The target was an R-spondin Fu-CRD domain-containing protein from the fish group Otophysi, with this sequence: MCFHVAEKRPALFQRQSFRQMLQNLFLVQMHWQLLALLYLVCQTLISTFAVRKRSESWRQDCRSCLECSKENGCLRCSERLFLFLNRDGMRHHGSCVHSCPSGHFGLRGKDLNRCMKCKAPECERCFNKDFCTKCKGGYLLFKGKCFKNCPEGTFPQSTDCVEGCVLSMFGLWGEWSPCQHNGLSCGVRWGQQSRTRELSRNTPEETEALCPPQTESSKCRMKIKCPKDKRKNVRREERRKPQKMLKLFGNKTRHPVQRSSAQRRVTSSQ

The starting binder was a nanobody of 113 residues: QVQLQESGGGLVQAGGSLRLSCAASGNIRKIRMLGWYRQAPGKEREFVAAITRYGYTYYADSVKGRFTISRDNAKNTVYLQMNSLKPEDTAVYYCASDDNQYWGQGTQVTVSS

Modelled complex:
């Protein structure tokens, strides 16, 4: 039906229309040939790239190798390298590595150093089969094992779970701050002083994020009288019952919070 | 690179004590853990003890309670205090990093009966 020419046209003009149809067929055939050529070029490029990649892998597998086989790769590595056996289809393929791949550790045997699997599949690096030193992504390391969530009493830090700060990591206490009450350093009988201690400078940088500076606060007595103009403000603030002395930092004195004291004293004083 | 140097090995009578040292140098910040292995003649190298950079310690069952591993971050040195030594503890002791990529030359420990 689509091949029916409905209009009357001179025979010569219909021959030109036939030539246009043949030219269109040649263009379609050229497109098909171009597509076929592109397919062949792609197949050739894929084939040469695959052969090149396979050849380079084979040479790398025999690098630093004392006994090498085309079929199984390296059989025996030089003294300081580890033999890594990888499954390639139905056979093993050996290569020599300076460091074992993820999930493996280096076992130094009598006659042969080889890569062995870490027991836990979550483990990226281990010290031996049973002791993980680095977990794969999504897991946290604690005491040689990998956890999705840190055990109770530990906190996630980078790739590890840590039990918090070890007090022996801290340096000496710094100097006490000036004795102050609401920013005033004079004219009040009692104020607060604080001191901090930070991690020793030899502590690893990752540990600094786990252990913020420790602060100790203490009640202190002010002995300095204010200049004349400041006494009025200081005396006003002195009557606002200072915070309890600290008991948590080896100082046995605590400044009580006033709310509970006020409730307790309702019947006794008023 | 990291270099590990052991010292402190020697001959001791059963029941005695020795202290091994492992000094680390080079780019040591990437090491998460240092530990000790030992290798008796004709045997594979076996794990003894390890310490993390945070000070957590781990021991093989055969040495737990007798050996103590510690770390001095200021000196980049790990120590293995070996008490109540037995003839079975006779071996070459190696210091190693967490993936056994870096290890020392070894120090001989001999426990006589």

Residues are numbered sequentially along each chain, not by an antibody scheme. All structures and binding changes described here were computed, and none was measured.

The site lay mostly on the target's strands, where Phe127, Phe131 and Thr133 offered a largely nonpolar surface, with charged Arg108, Arg125 and Asp160 also in reach. The nanobody met it with framework residues and all three of its binding loops, CDR1, CDR2 and CDR3.

The first trial put glycine in place of the binder's Arg29, a CDR1 residue with no steady hold on the target. In our computational screen, the swap was predicted to leave binding about the same. The glycine backbone formed a hydrogen bond to target Gln270, to no evident benefit, and the arginine had probably contributed little. The starting design remained the running best.

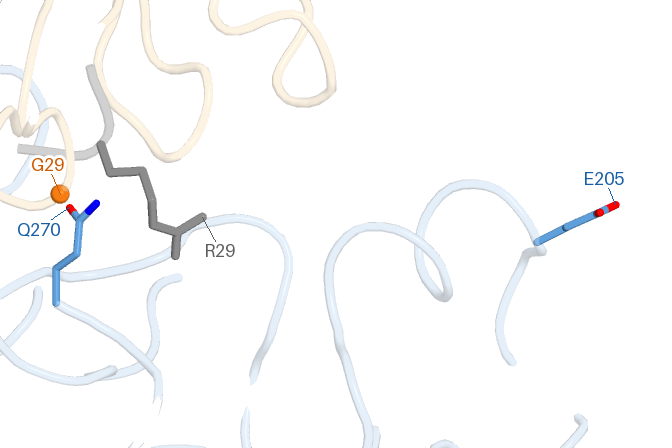
Glycine in place of Arg29, with the old side chain gray, the new residue orange, and target Glu205 and Gln270 blue. These views use one predicted model apiece and draw its polar contacts as dashes; only those that persist from model to model count as bonds in the text.

Next came leucine in place of Asp98 in CDR3. The aspartate formed a salt bridge with target Arg125 and rested against Phe127 and Thr133. Predicted binding after the swap was far worse than that of the running best. No reliable bound arrangement emerged, but leucine is similar in size and uncharged, so losing the salt bridge is a plausible cause.

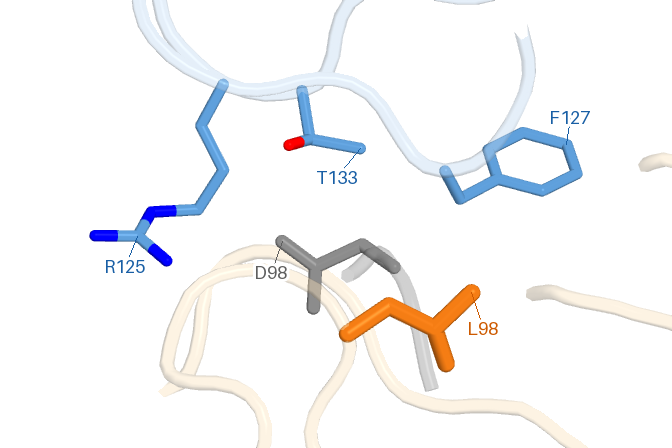
Leucine in place of Asp98, with target Arg125, Phe127 and Thr133.

The third trial put tyrosine in place of neighboring Asp99, which also formed a salt bridge with target Arg125. The computed effect on binding was strongly positive, and this design became the running best. Tyr99 lay against that arginine, which also gained a hydrogen bond from the backbone of binder Lys30. With binder Asp98 already supplying a negative charge, a broad surface for the arginine to rest on may have been worth more than a second acid.

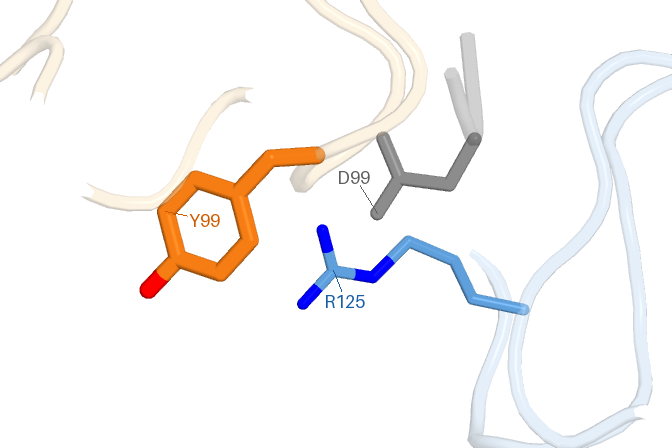
Tyrosine in place of Asp99, with target Arg125.

With Tyr99 carried forward, the next swap was isoleucine in place of Met33, a CDR1 residue nestled against target Phe127 and Thr133. The isoleucine form was predicted to perform far worse than the running best, and it could not be placed on the target with confidence. Methionine is slender and flexible, whereas isoleucine branches near the backbone and may not have fitted the same space.

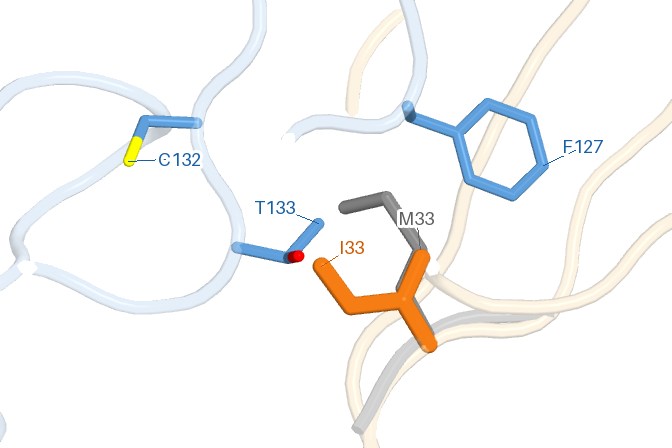
Isoleucine in place of Met33, with target Phe127, Cys132 and Thr133.

In CDR2, arginine was tried in place of Tyr56, which leaned on target Phe142 and Glu163. Put simply, the swap was expected to make the binder stick much less tightly. There was no dependable complex to inspect, but any attraction to the glutamate apparently failed to make up for the lost ring.

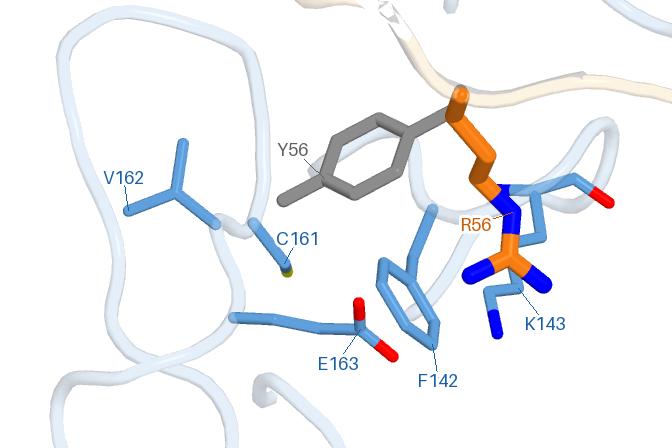
Arginine in place of Tyr56, with target Phe142, Lys143 and Glu163.

The sixth trial put serine in place of Arg32 in CDR1. This arginine made hydrogen bonds to target Thr159 and the Thr133 backbone, lay along Thr133 and Lys134, and formed a salt bridge with Asp160. Modeling suggested that the binder lost a great deal of affinity, and it left the bound position uncertain. Serine was presumably too short to span those partners.

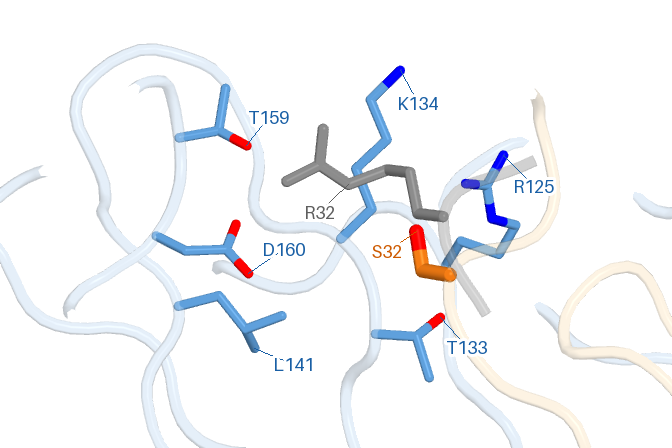
Serine in place of Arg32, with target Thr133, Lys134, Thr159 and Asp160.

Then came tyrosine in place of Asn100, a CDR3 residue that only grazed target His98 and Ser99. The screen predicted essentially unchanged binding, and the swap was not kept. The tyrosine settled against target Ser99, but a small polar residue on a loop may offer a ring little to gain.

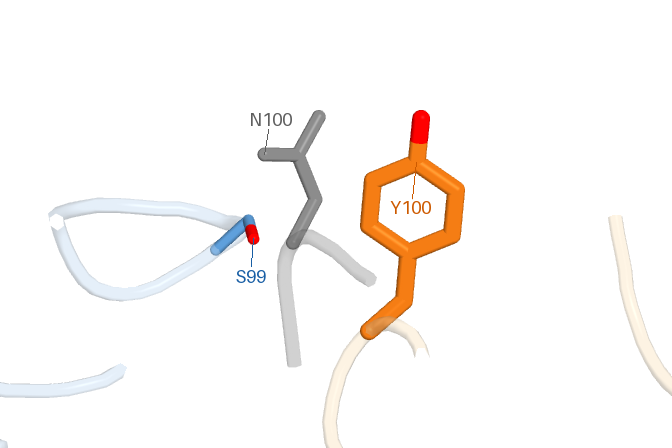
Tyrosine in place of Asn100, with target Ser99.

The eighth trial placed tyrosine at CDR2's Ala50, whose methyl group sat against target Phe127. Computed binding was far worse than that of the running best, with no convincing fit between the proteins. The likely trouble was crowding, since a large ring had to go where a methyl group already reached the target.

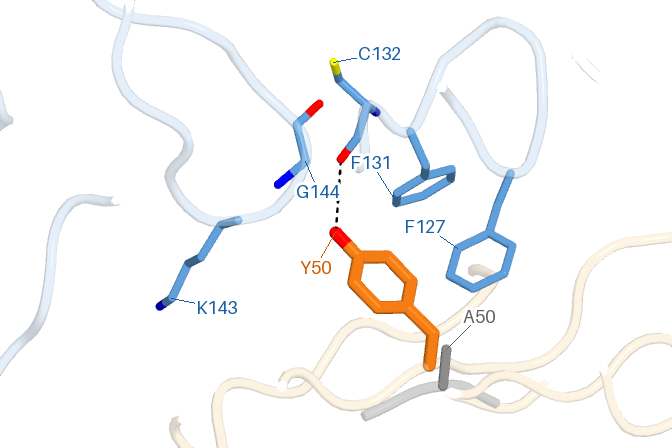
Tyrosine in place of Ala50, with target Phe127, Phe131 and Lys143.

Leucine then went in place of Gly35, a CDR1 residue in faint contact with the same target Phe127. The predicted effect on binding was strongly negative. Again no trustworthy complex was found. Having no side chain, glycine may have left room that the phenylalanine or nearby binder residues needed.

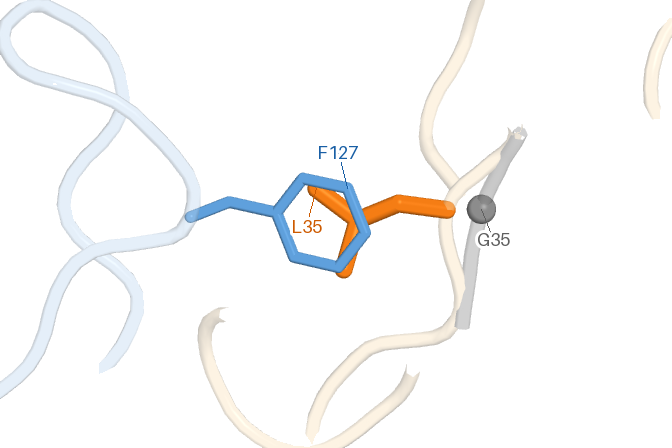
Leucine in place of Gly35, with target Phe127.

The tenth trial put arginine in place of Tyr54, which reached from CDR2 to rest on target Asp160. Against the target, the arginine form was predicted to perform better than the running best, and it took over that role. Arg54 only brushed target Gln157, Asp160 and Val162, so direct contacts did not readily explain the gain. Longer-range attraction to the negative aspartate may have helped.

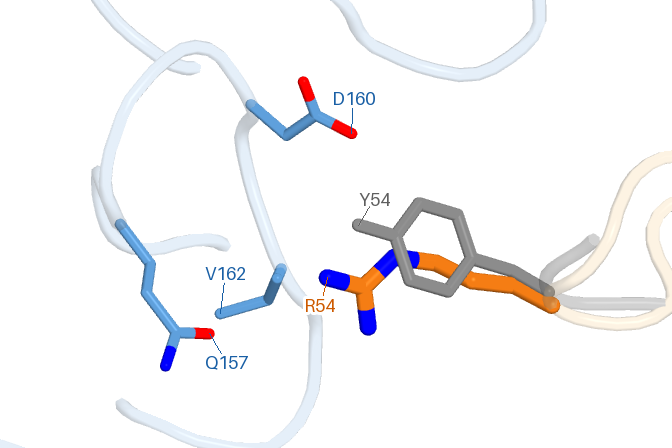
Arginine in place of Tyr54, with target Gln157, Asp160 and Val162.

On the binder now carrying Tyr99 and Arg54, valine was tried in place of Ser97, a CDR3 residue that lightly touched target Phe127. In short, the swap was predicted to loosen the binder's grip greatly. Valine touched the ring just as lightly, leaving the loss unexplained by contacts. Perhaps serine's small size or hydroxyl group helped shape the loop.

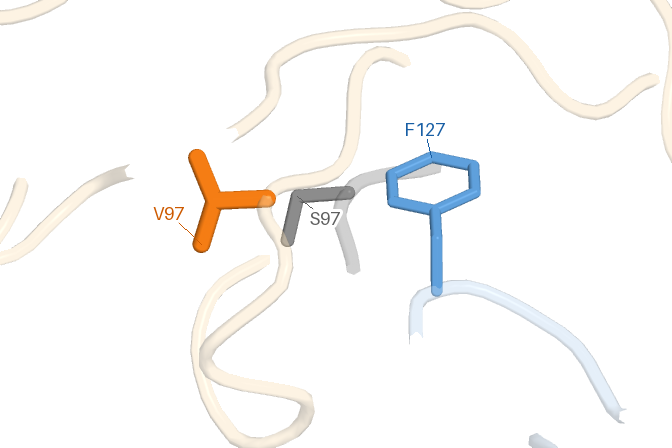
Valine in place of Ser97, with target Phe127.

The twelfth trial put serine in place of Arg32 on this newer background. Here the arginine contacted target Thr133 and Lys134 and paired with Asp160, while sitting near the like charge of Arg125. Modeling suggested a large loss of affinity. Serine merely skimmed target Arg125 and Thr133. Binder Lys30 also lost its hydrogen bond to Arg125, and binder Asp98 its packing against target Phe127. Relief from charge repulsion apparently counted for less than these losses.

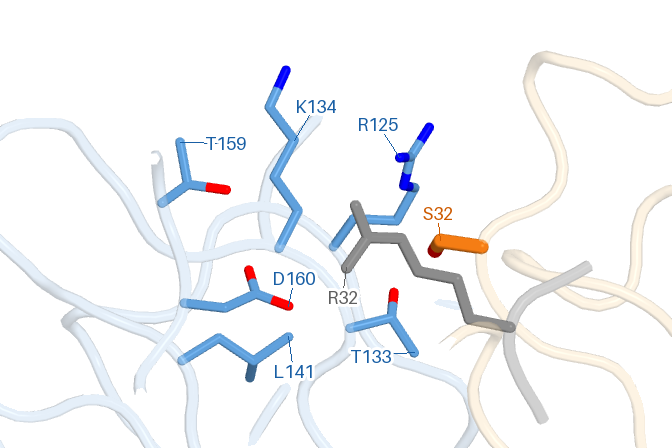
Serine in place of Arg32, with target Arg125, Thr133, Lys134 and Asp160.

Tyrosine was next in place of Arg32, replacing the same contacts with target Thr133, Lys134 and Asp160. In the screen, it was predicted to weaken binding sharply, and the binder found no well-defined seat. Since both a small and a large substitute fared badly, arginine's combination of reach, flexibility and charge probably mattered more than bulk.

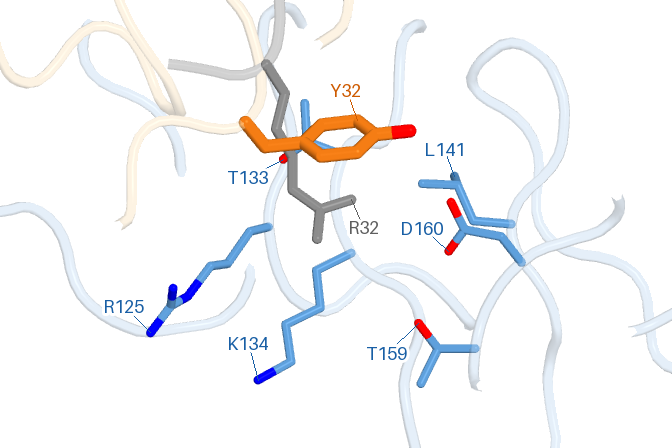
Tyrosine in place of Arg32, with target Arg125, Thr133, Lys134 and Asp160.

The fourteenth trial put leucine in place of Tyr99, the CDR3 ring lying against target Arg125. Predicted binding was on par with that of the running best, so tyrosine stayed. Leucine rested on the same arginine, while binder Asn100 gained hydrogen bonds to target Ser99 and the Cys100 backbone. Position 99 seemed to suit a sizable uncharged side chain, aromatic or not.

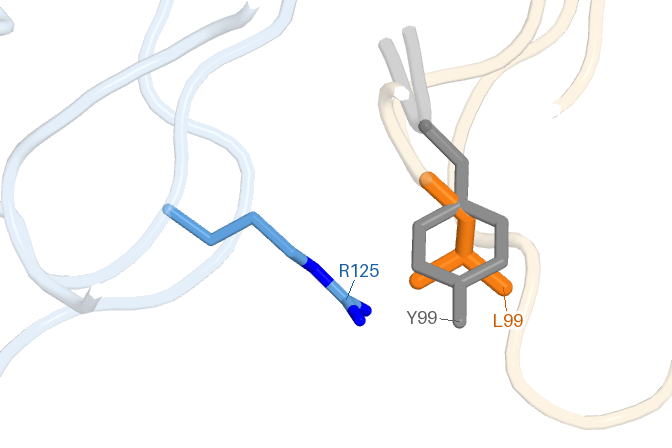
Leucine in place of Tyr99, with target Arg125.

Back in CDR2, isoleucine went in place of Thr52, which pressed against target Phe131. The modeled effect on binding was strongly negative. Although more hydrophobic, isoleucine kept no consistent contact with the target, suggesting that the fit depended on threonine's compact shape or its hydroxyl group.

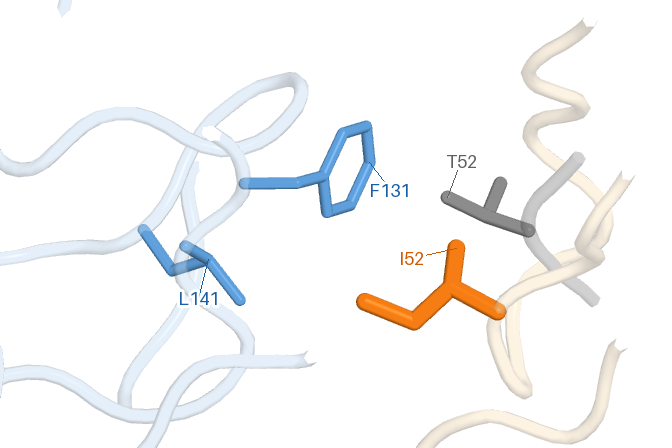
Isoleucine in place of Thr52, with target Phe131 and Leu141.

The sixteenth trial put glycine in place of Gln101, a CDR3 residue in glancing contact with target Phe82, His98, Ser99 and Arg108. The glycine form was computed to perform better than the running best and was carried forward. Its backbone made a hydrogen bond to target Arg108. Removing the side chain may have let the loop bend or draw close enough to form that bond.

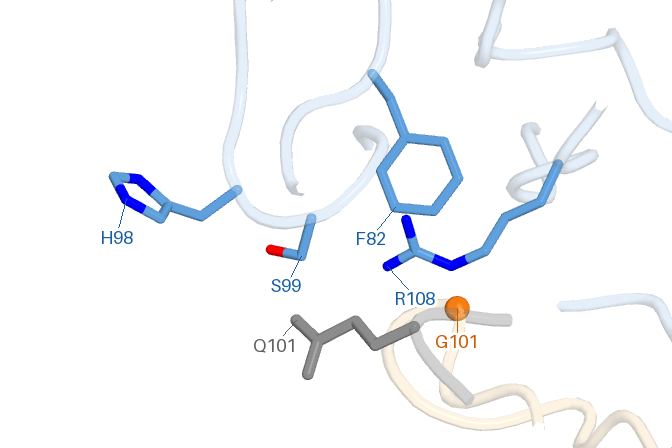
Glycine in place of Gln101, with target Phe82, His98, Ser99 and Arg108.

Asparagine was then tried in place of the binder's Thr52, which still sat against target Phe131. Put simply, the binder was predicted to stick less tightly, and threonine stayed. Asparagine made no lasting target contact, and packing shifted elsewhere: binder Arg54 and Tyr58 gained contacts, but Tyr56 lost target Phe131, and Tyr37 and Trp103 lost target Leu107. With both a polar and a nonpolar substitute falling short, threonine's particular shape seemed to matter.

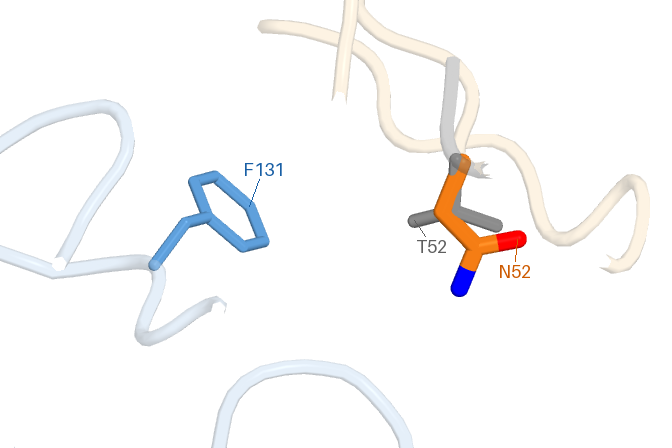
Asparagine in place of Thr52, with target Phe131.

The best design overall carried arginine in place of Tyr54, tyrosine in place of Asp99 and glycine in place of Gln101. It was predicted to bind far better than the start, through a confidently modeled interface. Its sequence was: QVQLQESGGGLVQAGGSLRLSCAASGNIRKIRMLGWYRQAPGKEREFVAAITRRGYTYYADSVKGRFTISRDNAKNTVYLQMNSLKPEDTAVYYCASDYNGYWGQGTQVTVSS

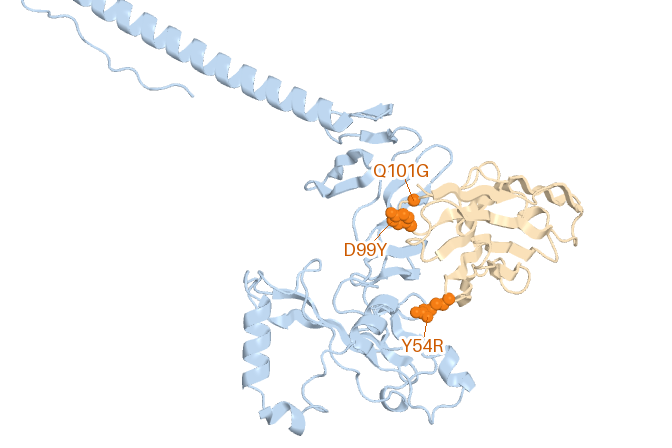
The whole final complex, with the target pale blue, the binder pale orange and the side chains that differ from the start as orange spheres.

Taken together, the predictions favor a close fit around target Phe127 and Phe131. On the binder, that means flexible Met33, small residues at 35, 50 and 97, threonine at 52 and a ring at 56. Binder Tyr37, Phe47 and Tyr58 also lined this patch, though they were never varied.

Around that core, the predictions favor an acid at binder position 98 to pair with target Arg125, and arginine at 32 to reach target Thr133 and Lys134. They also favor arginine at 54, which in the final model held the salt bridge to target Asp160 earlier made by binder Arg32. Position 99 suits tyrosine or leucine, although Tyr99 showed no steady contact in the final model, and glycine at 101 offers its backbone to target Arg108. The changes to avoid are adding bulk or branching beside target Phe127, removing the charge at binder position 32 or 98, and disturbing the threonine and tyrosine that CDR2 sets against target Phe131.